# Designing an antibody against barnase inhibitor

The target is a bacterial barnase inhibitor: MYQTVNFYDFERAFVTANRADSFSYHGKRALFDYLEELGDSGGADIELDVVAICCDFSEYKSALEAVADYDFTPLQYCDDEETEENALKWLQDQTTALSFDGGVIIQAF

The starting antibody Fv, numbered sequentially along each chain: VH: QVQLVQSGAEVKKPGASVKVSCKAFGYPGFFYLTHWVRQAPGQGLEWVGWILFFFGLTNYAQKFQGRVTMTRDTSISTAYMELSRLRSDDTAVYYCARSLLPNARLKIWGQGTMVTVSS VL: DIQMTQSPSSVSASVGDRVTIACRASESISNKLNWYQQRPGKAPQLLIYAASNLQSGVPSRFSGSGSGTDFTLTINSLQPEDFATYYCQQYESLPLTFGGGTKLEIK

Folding the sequences together gives this model.
């Protein structure tokens, strides 16, 4: 980011871009933390950042829900927690997958 | 799957510059790093630097600081590496490779571009 | 810069053999180490990430272990397609650095 952008500014950017409901509060936290790790945004327009984020990332309630549109095959005889962990691992092998309390965000692939 | 296709081989004289391109196909998105890694004939891999594709932020290995410039064009999904003041020991295959932060996994690689520097 | 030292620089082995390749970092990199395979004339391919995780599509005969400064790549029951050069790579800090490579040759 070419200037320090706090989480409030990040949330406001979604409102300004008419995308306020694209991600949950916790989803926006996960995205914000991820983007901070990337370092500065290089002077990119905040509105442009939101549009690009919405193009690349989608939020799901679980990793298992996220893999429903892909070629993931659950292992037989795994409980629900093991299946979720396996789905998340599989997603993380394929793309950016951000896990947080209440959901997962993946980068489309 | 995302695929990276690089520009063709280059032959240059010492003191010249070279610009190598790396185009992404297959719905590449915006949020990823493009790395450049080179390999001299018969030698190992050497990291040149990366560009954070969407933001244009760069990080170069100190050895190349001042001689390398990495840029990109988001409208055509293409990253560029330009290396100036070429020397014979810059002769190498130059690869682009893609990673998704934070794990710096270089999962997807271009085919490589041979740059030969000779008088 | 974090120096990565691989050993051996080359190894001769037969199909069916077990091979172990070592990689040592000049300072702790926790588990932030990747392994790559490079066949002659080809770009490198990711095998293992974060020291021990098999990249999707990599055969289970490959495994990685280690933490801190000492890491190993093990190949059980070598196949003809495994004869290649192997590189470790750290991502604890920039610049990213690779080991010098280990060439695995048919005996």
């Amino acid at each position: 980011m070419y200037q320090t952008v706090n989480f409030y500014d990040f949330e406001r950017a979604f409102v300004t871009a008419n995308r306020a409901d694209s991600f949950s509060y916790h989803g926006k936290r996960a995205l914000f933390d991820y983007l901070e790790e990337l370092g500065d945004s290089g002077g990119a327009d905040i509105e442009l950042d939101v549009v690009a984020i919405c193009c690349d990332f989608s939020e799901y309630k679980s990793a298992l829900e996220a893999v429903a549109d892909y070629d993931f095959t659950p292992l037989q005889y795994c409980d629900d927690e093991e299946t979720e962990e396996n789905a998340l691992k599989w997603l993380q092998d394929q793309t950016t997958a951000l896990s947080f309390d209440g959901g997962v965000i993946i980068q489309a692939f | 799957q995302v695929q990276l296709v690089q520009s063709g081989a280059e032959v240059k004289k010492p003191g010249a510059s070279v610009k190598v391109s790396c185009k992404a196909f297959g719905y590449p998105g915006f949020f990823y790093l493009t790395h450049w890694v080179r390999q001299a004939p018969g030698q190992g891999l050497e990291w040149v630097g990366w560009i954070l594709f969407f933001f244009g932020l760069t990080n170069y290995a100190q050895k190349f600081q001042g001689r390398v410039t990495m840029t990109r064009d988001t409208s055509i999904s293409t990253a560029y590496m330009e290396l100036s003041r070429l020397r014979s020991d810059d002769t190498a295959v130059y690869y682009c490779a893609r990673s998704l932060l934070p794990n710096a996994r270089l999962k997807i690689w271009g085919q490589g571009t041979m740059v030969t520097v000779s008088s | 810069d974090i120096q990565m030292t691989q050993s051996p620089s080359s190894v001769s082995a037969s199909v069916g053999d077990r091979v172990t390749i070592a990689c040592r970092a000049s300072e702790s990199i926790s588990n932030k180490l990747n392994w790559y395979q490079q066949r002659p004339g080809k770009a490198p391919q990711l095998l293992i990430y974060a020291a021990s995780n098999l990249q999707s599509g990599v055969p289970s005969r490959f495994s990685g272990s280690g933490s801190g400064t000492d890491f190993t790549l093990t190949i059980n029951s070598l196949q003809p397609e495994d004869f290649a050069t192997y590189y470790c790579q750290q991502y604890e800090s920039l610049p990213l650095t690779f080991g010098g490579g280990t060439k695995l040759e048919i005996k």

Every complex here is a computed model, and every outcome is a prediction rather than a measurement.

## 1. Heavy F55H and light N53E

Q: Heavy Phe55 (CDR-H2) rests against target Ser41, and light Asn53 (CDR-L2) grazes target Lys89. What does F55H/N53E do?

A: Predicted affinity is lower, so the starting design remains the incumbent. The histidine reaches target Ile46 and Glu47, but the glutamate finds no steady partner. Heavy Arg105 loses its salt bridge to target Asp93, which may contribute.

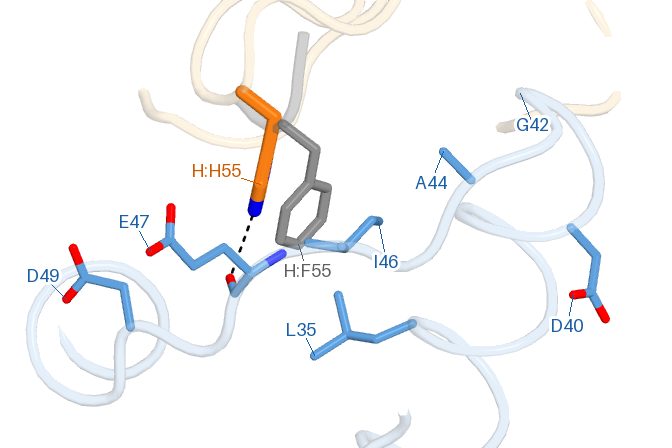
Heavy F55H near target Ile46 and Glu47, with the old side chain gray, the new one orange and target residues blue. Dashes in these pictures mark polar contacts in a single prediction; the description keeps to bonds found in a majority of the models.

## 2. Heavy G29L/F54Y/L101P

Q: Heavy Gly29 (CDR-H1) skims target Asp56, heavy Phe54 (CDR-H2) meets target Leu48, Asp49 and Ala52, and heavy Leu101 (CDR-H3) touches target Leu38. How does G29L/F54Y/L101P fare?

A: It is predicted to bind better and becomes the incumbent. In a shifted pose, the new leucine lies against target Asp56 and the proline keeps target Leu38. The tyrosine hydrogen-bonds to the target backbone at Glu47 and Asp49, a plausible benefit of its hydroxyl, though no substitution is isolated.

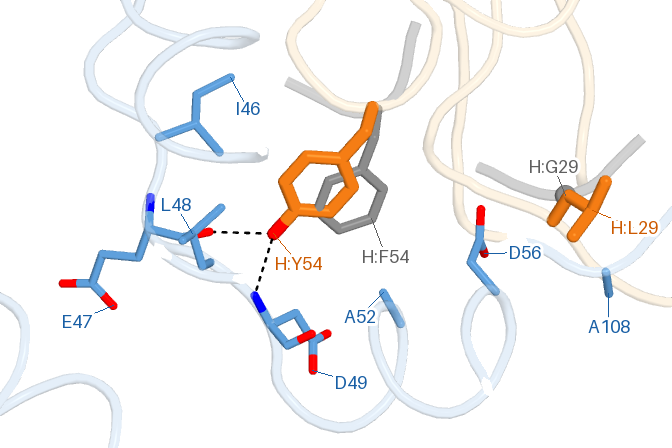
Heavy F54Y and G29L with target Glu47, Asp49 and Asp56.

## 3. Heavy F30Y/Y54W and light Q55L

Q: Heavy Phe30 (CDR-H1) covers target Ala52, Cys55 and Asp56, heavy Tyr54 bonds to the target backbone, and light Gln55 (CDR-L2) now lacks a stable partner. What follows from F30Y/Y54W/Q55L?

A: The variant ranks lower. The new tyrosine preserves its predecessor's contacts and the leucine brushes target Asp93. Tryptophan forfeits the backbone hydrogen bonds, the likeliest cost.

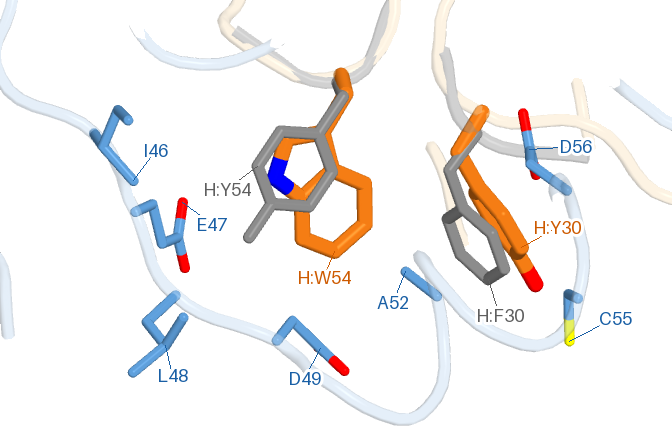
Heavy F30Y/Y54W with target Glu47, Asp49 and Cys55.

## 4. Heavy Y27I/F31G and light Y49G

Q: In CDR-H1, heavy Tyr27 touches target Cys55 and Ala108, while heavy Phe31 nestles among target Leu35, Ala52, Ile53, Asp56 and Phe57. Light Tyr49 (framework) meets target Asp93 and Gln94. What about Y27I/F31G/Y49G?

A: Predicted affinity is far lower, and no reliable complex emerges. Stripping out these aromatic rings probably removes too much packing surface.

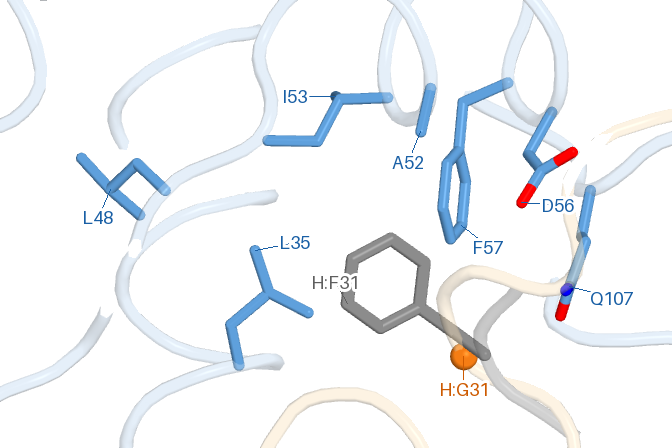
Heavy F31G with target Leu35, Ile53 and Phe57.

## 5. Heavy F55Y

Q: Heavy Phe55 now lies against target Leu38, Gly39, Ala44 and Leu48. What does adding a hydroxyl with F55Y do?

A: Predicted affinity decreases. The pose shifts, the ring moves to target Ile46, and heavy Tyr54 loses its bond to target Glu47. The original, largely nonpolar patch may be a poor home for a polar group.

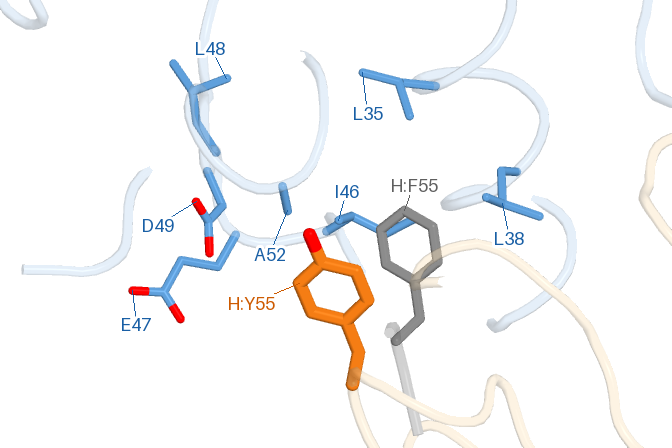
Heavy F55Y with target Leu38, Ile46 and Leu48.

## 6. Heavy F30V

Q: Heavy Phe30 spans target Ala52, Cys55 and Asp56. How does the smaller, branched side chain of F30V compare?

A: It is predicted to bind worse. Valine keeps the backbone hydrogen bond to target Asp56, but both it and heavy Tyr27 lose target Cys55, suggesting that reach matters here.

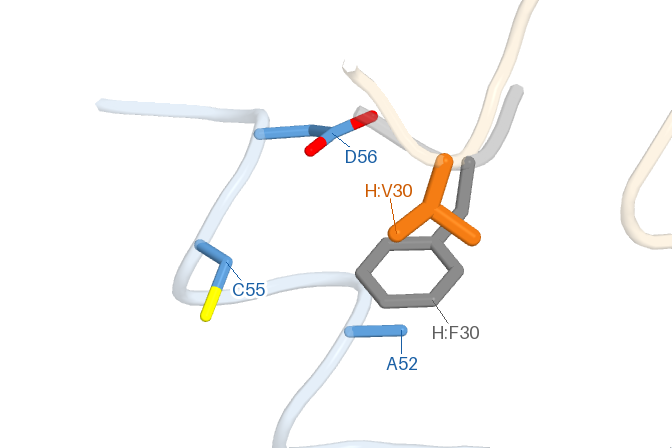
Heavy F30V with target Ala52, Cys55 and Asp56.

## 7. Heavy F30N/Y32R

Q: Heavy Phe30 sits on the target helix around Cys55, and heavy Tyr32 (CDR-H1) grazes target Gln107. What happens with F30N/Y32R?

A: The variant ranks far lower, with no dependable binding arrangement. Exchanging rings for polar and charged groups may disrupt the loop's packing, but there are no contacts to confirm this.

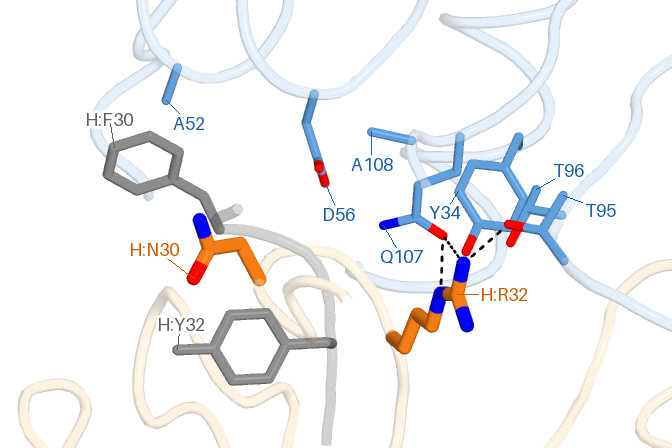
Heavy F30N/Y32R with target Ala52, Asp56 and Gln107.

## 8. Heavy F30S

Q: Heavy Phe30 combines side-chain packing with a backbone hydrogen bond to target Asp56. What is the effect of F30S?

A: The substitution is predicted to be deleterious. Serine retains only the hydrogen bond, so the ring's packing appears to have value of its own.

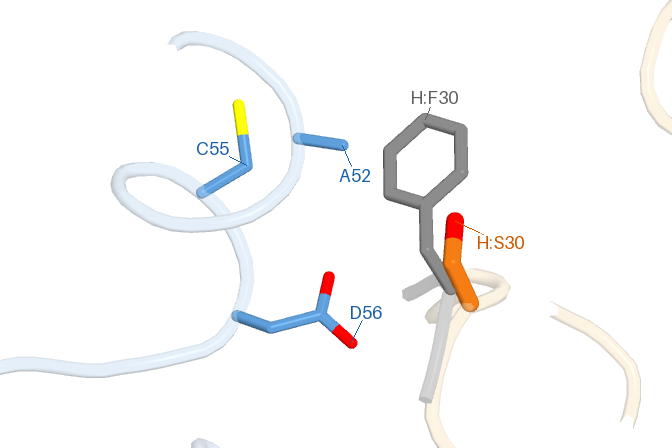
Heavy F30S beside target Ala52, Cys55 and Asp56.

## 9. Heavy L29W/F30I/L52F

Q: Heavy Leu29 and Phe30 both touch target Asp56, and heavy Leu52 (CDR-H2) touches target Leu38. Where does L29W/F30I/L52F land?

A: Predicted affinity decreases sharply. The tryptophan moves to target Ala108, the phenylalanine keeps target Leu38, and both the isoleucine and heavy Tyr27 miss target Cys55. All the new residues are hydrophobic, so shape is the likelier problem.

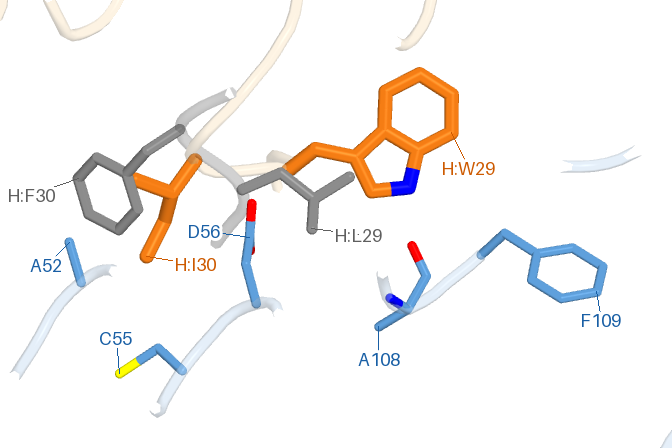
Heavy L29W/F30I with target Cys55, Asp56 and Ala108.

## 10. Heavy F30Y/Y54T

Q: Heavy Phe30 meets target Ala52, Cys55 and Asp56, while heavy Tyr54 engages target Ile46, Glu47, Asp49 and Ala52. What does F30Y/Y54T bring?

A: It is predicted to bind far worse. The pose shifts, and the new tyrosine keeps most of its predecessor's contacts. Threonine touches only target Asp49, its hydroxyl presumably falling short of the target backbone.

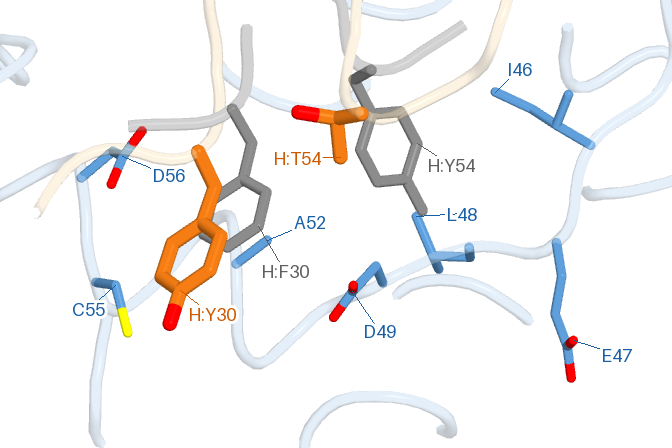
Heavy F30Y/Y54T with target Glu47, Asp49 and Ala52.

## 11. Heavy F31A and light Y49N

Q: Heavy Phe31 fills the space by target Leu35, Ile53 and Phe57, and light Tyr49 engages target Asp93 and Gln94. How does F31A/Y49N perform?

A: Predicted affinity is much lower. Alanine retains only target Phe57 and a backbone bond to target Asp56, while asparagine scarcely reaches its partners. Lost hydrophobic burial is a likely cause, though either substitution could contribute.

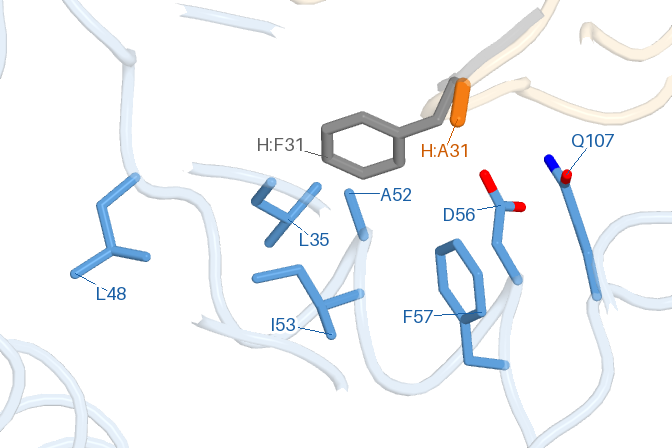
Heavy F31A among target Leu35, Ile53 and Phe57.

## 12. Heavy L57K

Q: Heavy Leu57 (CDR-H2) lies along target Gly39, Gly42 and Ala44. What comes of introducing a charge with L57K?

A: Predicted affinity increases, making this the incumbent. Lysine hydrogen-bonds to the backbone of target Asp40. A flexible, positive side chain plausibly suits this acidic loop, although no salt bridge appears.

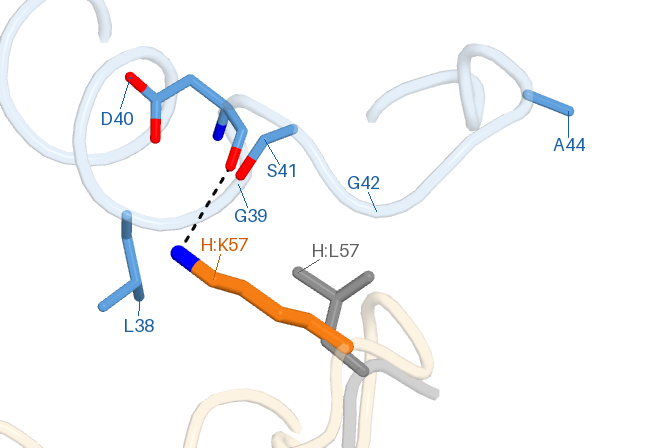
Heavy L57K with target Gly39, Asp40 and Gly42.

## 13. Heavy N103V/R105N

Q: In CDR-H3, heavy Asn103 skims target Asp93 and Gln94, and heavy Arg105 hydrogen-bonds to their backbone. What does N103V/R105N change?

A: The variant ranks higher and is carried forward. Valine settles against both target residues, asparagine keeps the bond to target Asp93, and light Ala50 gains contact there too. Closer packing may explain the pair's benefit.

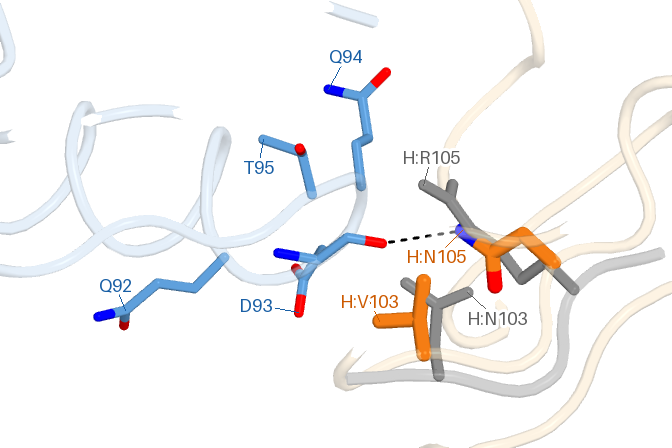
Heavy N103V/R105N with target Asp93 and Gln94.

## 14. Heavy F31R

Q: Heavy Phe31 contacts acidic target Asp56 as well as nonpolar target Leu35, Ile53 and Phe57. How does F31R fare?

A: It is predicted to bind far worse, and the antibody cannot be placed with confidence. The site probably demands a hydrophobic occupant despite the nearby acid.

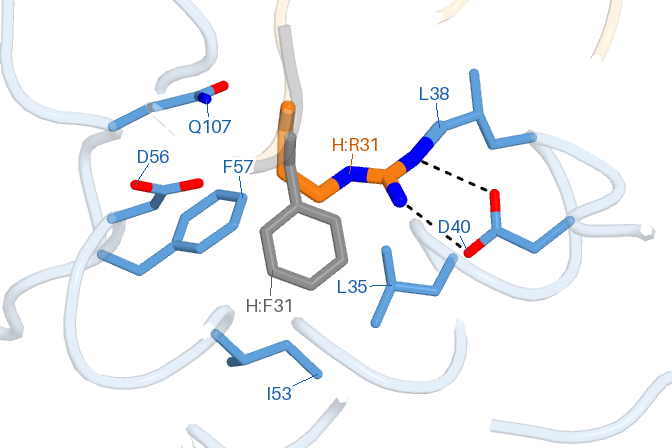
Heavy F31R with target Leu35, Asp56 and Phe57.

## 15. Heavy L29P/P101L

Q: Heavy Leu29 leans on target Asp56, and heavy Pro101 on target Leu38. What if L29P/P101L exchanges them?

A: Predicted affinity is lower. The proline makes only glancing contact, the restored leucine trades target Leu38 for backbone bonding with target Thr96, and heavy Tyr27 loses target Cys55. Proline restricts the backbone, so either loop may be reshaped.

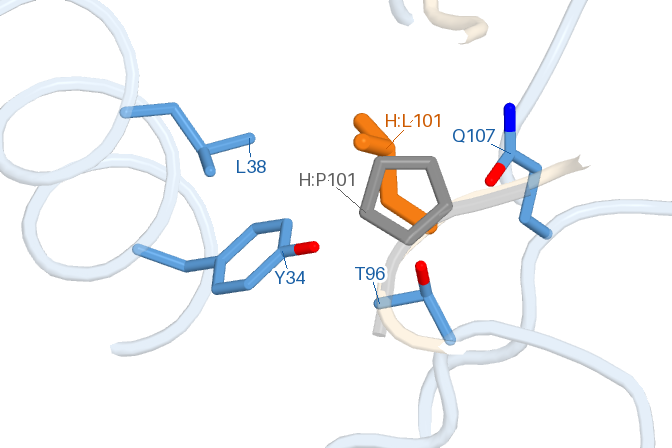
Heavy P101L with target Leu38 and Thr96.

## 16. Heavy F30P

Q: Heavy Phe30 touches target Ala52 and Cys55, and its backbone bonds to target Asp56. What results from F30P?

A: The variant ranks lower. Proline keeps only target Ala52, and heavy Phe31 also loses its bond to target Asp56. Proline's missing amide hydrogen and constrained geometry are likely reasons.

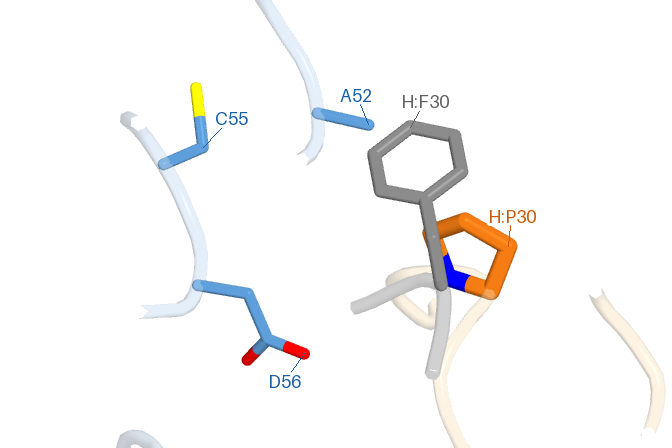
Heavy F30P near target Ala52, Cys55 and Asp56.

## 17. Heavy L52I/N105Y

Q: Heavy Leu52 touches target Leu38, and heavy Asn105 bonds to the backbone of target Asp93. What does L52I/N105Y do?

A: The pair is predicted to be strongly deleterious. Isoleucine keeps its contact, but tyrosine loses the hydrogen bond, and heavy Val103 and light Ala50 come away from target Asp93. The bulky ring may crowd this region.

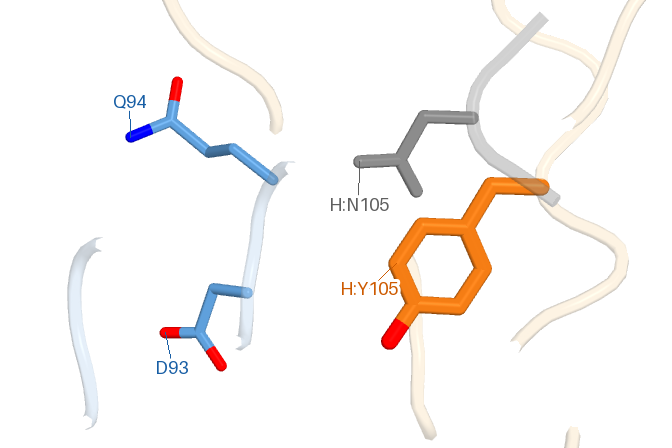
Heavy N105Y with target Asp93 and Gln94.

## 18. Heavy L29G/Y54F

Q: Heavy Leu29 meets target Asp56, and heavy Tyr54 engages target Ile46, Glu47 and Asp49. What happens when L29G/Y54F restores the starting residues?

A: Predicted affinity decreases. Glycine hardly reaches target Asp56, and phenylalanine touches target Asp49 without hydrogen bonding. This suggests that the leucine and tyrosine contribute as a pair, with their individual shares unresolved.

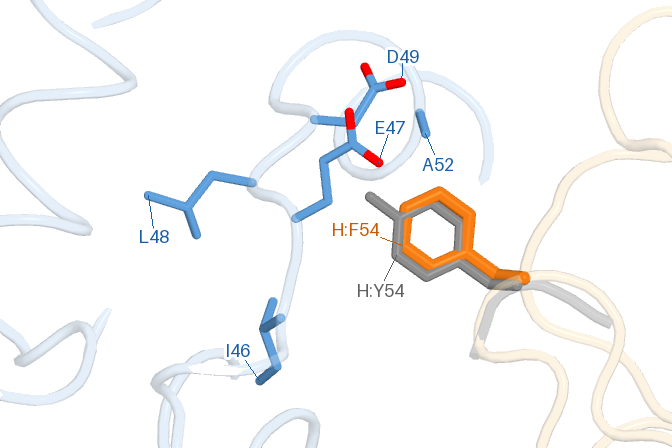
Heavy Y54F with target Ile46, Glu47 and Asp49.

## What this target wants

The best design is variant 13, carrying heavy G29L/F54Y/L57K/L101P/N103V/R105N. It has a confidently modeled interface and is predicted to bind far better than the start.

Its sequence: VH: QVQLVQSGAEVKKPGASVKVSCKAFGYPLFFYLTHWVRQAPGQGLEWVGWILFYFGKTNYAQKFQGRVTMTRDTSISTAYMELSRLRSDDTAVYYCARSLPPVANLKIWGQGTMVTVSS VL: DIQMTQSPSSVSASVGDRVTIACRASESISNKLNWYQQRPGKAPQLLIYAASNLQSGVPSRFSGSGSGTDFTLTINSLQPEDFATYYCQQYESLPLTFGGGTKLEIK

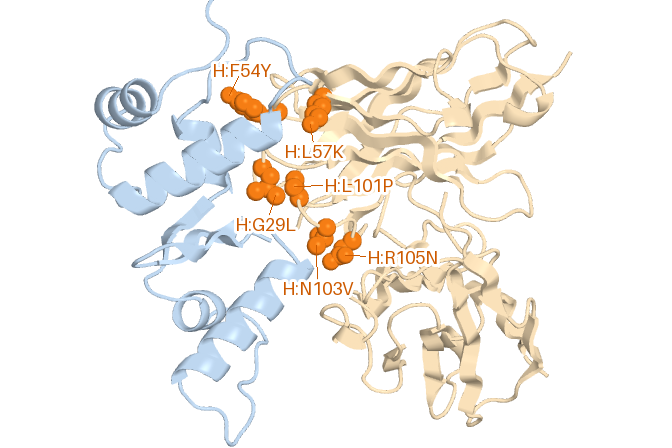
The final complex, with the target pale blue, the binder pale orange and side chains that differ from the start as orange spheres.

In CDR-H1, the predictions favor an aromatic anchor: heavy Phe31 among target Leu35, Ile53 and Phe57, and heavy Phe30 over target Ala52 and Cys55, both bonding through their backbone to target Asp56. Heavy Tyr27 and Leu29 extend this patch, and many lower-ranked variants lose the tyrosine's hold on target Cys55.

In CDR-H2, they favor a ring with a hydroxyl at heavy 54 to reach the target backbone, a nonpolar ring at heavy 55, and lysine at heavy 57. That lysine rests against target Gly42 in the final model, so its earlier hydrogen bond is an uncertain explanation. Around target Asp93 and Gln94, the preferred combination is compact heavy Val103 and hydrogen-bonding heavy Asn105, alongside light Tyr49.

The predictions argue against arginine at heavy 31, small residues or proline at heavy 30, and polar rings at heavy 55. Shrinking heavy 31 or light 49, replacing heavy Tyr54, and placing tyrosine at heavy 105 also look unfavorable, though that evidence comes only from combined substitutions.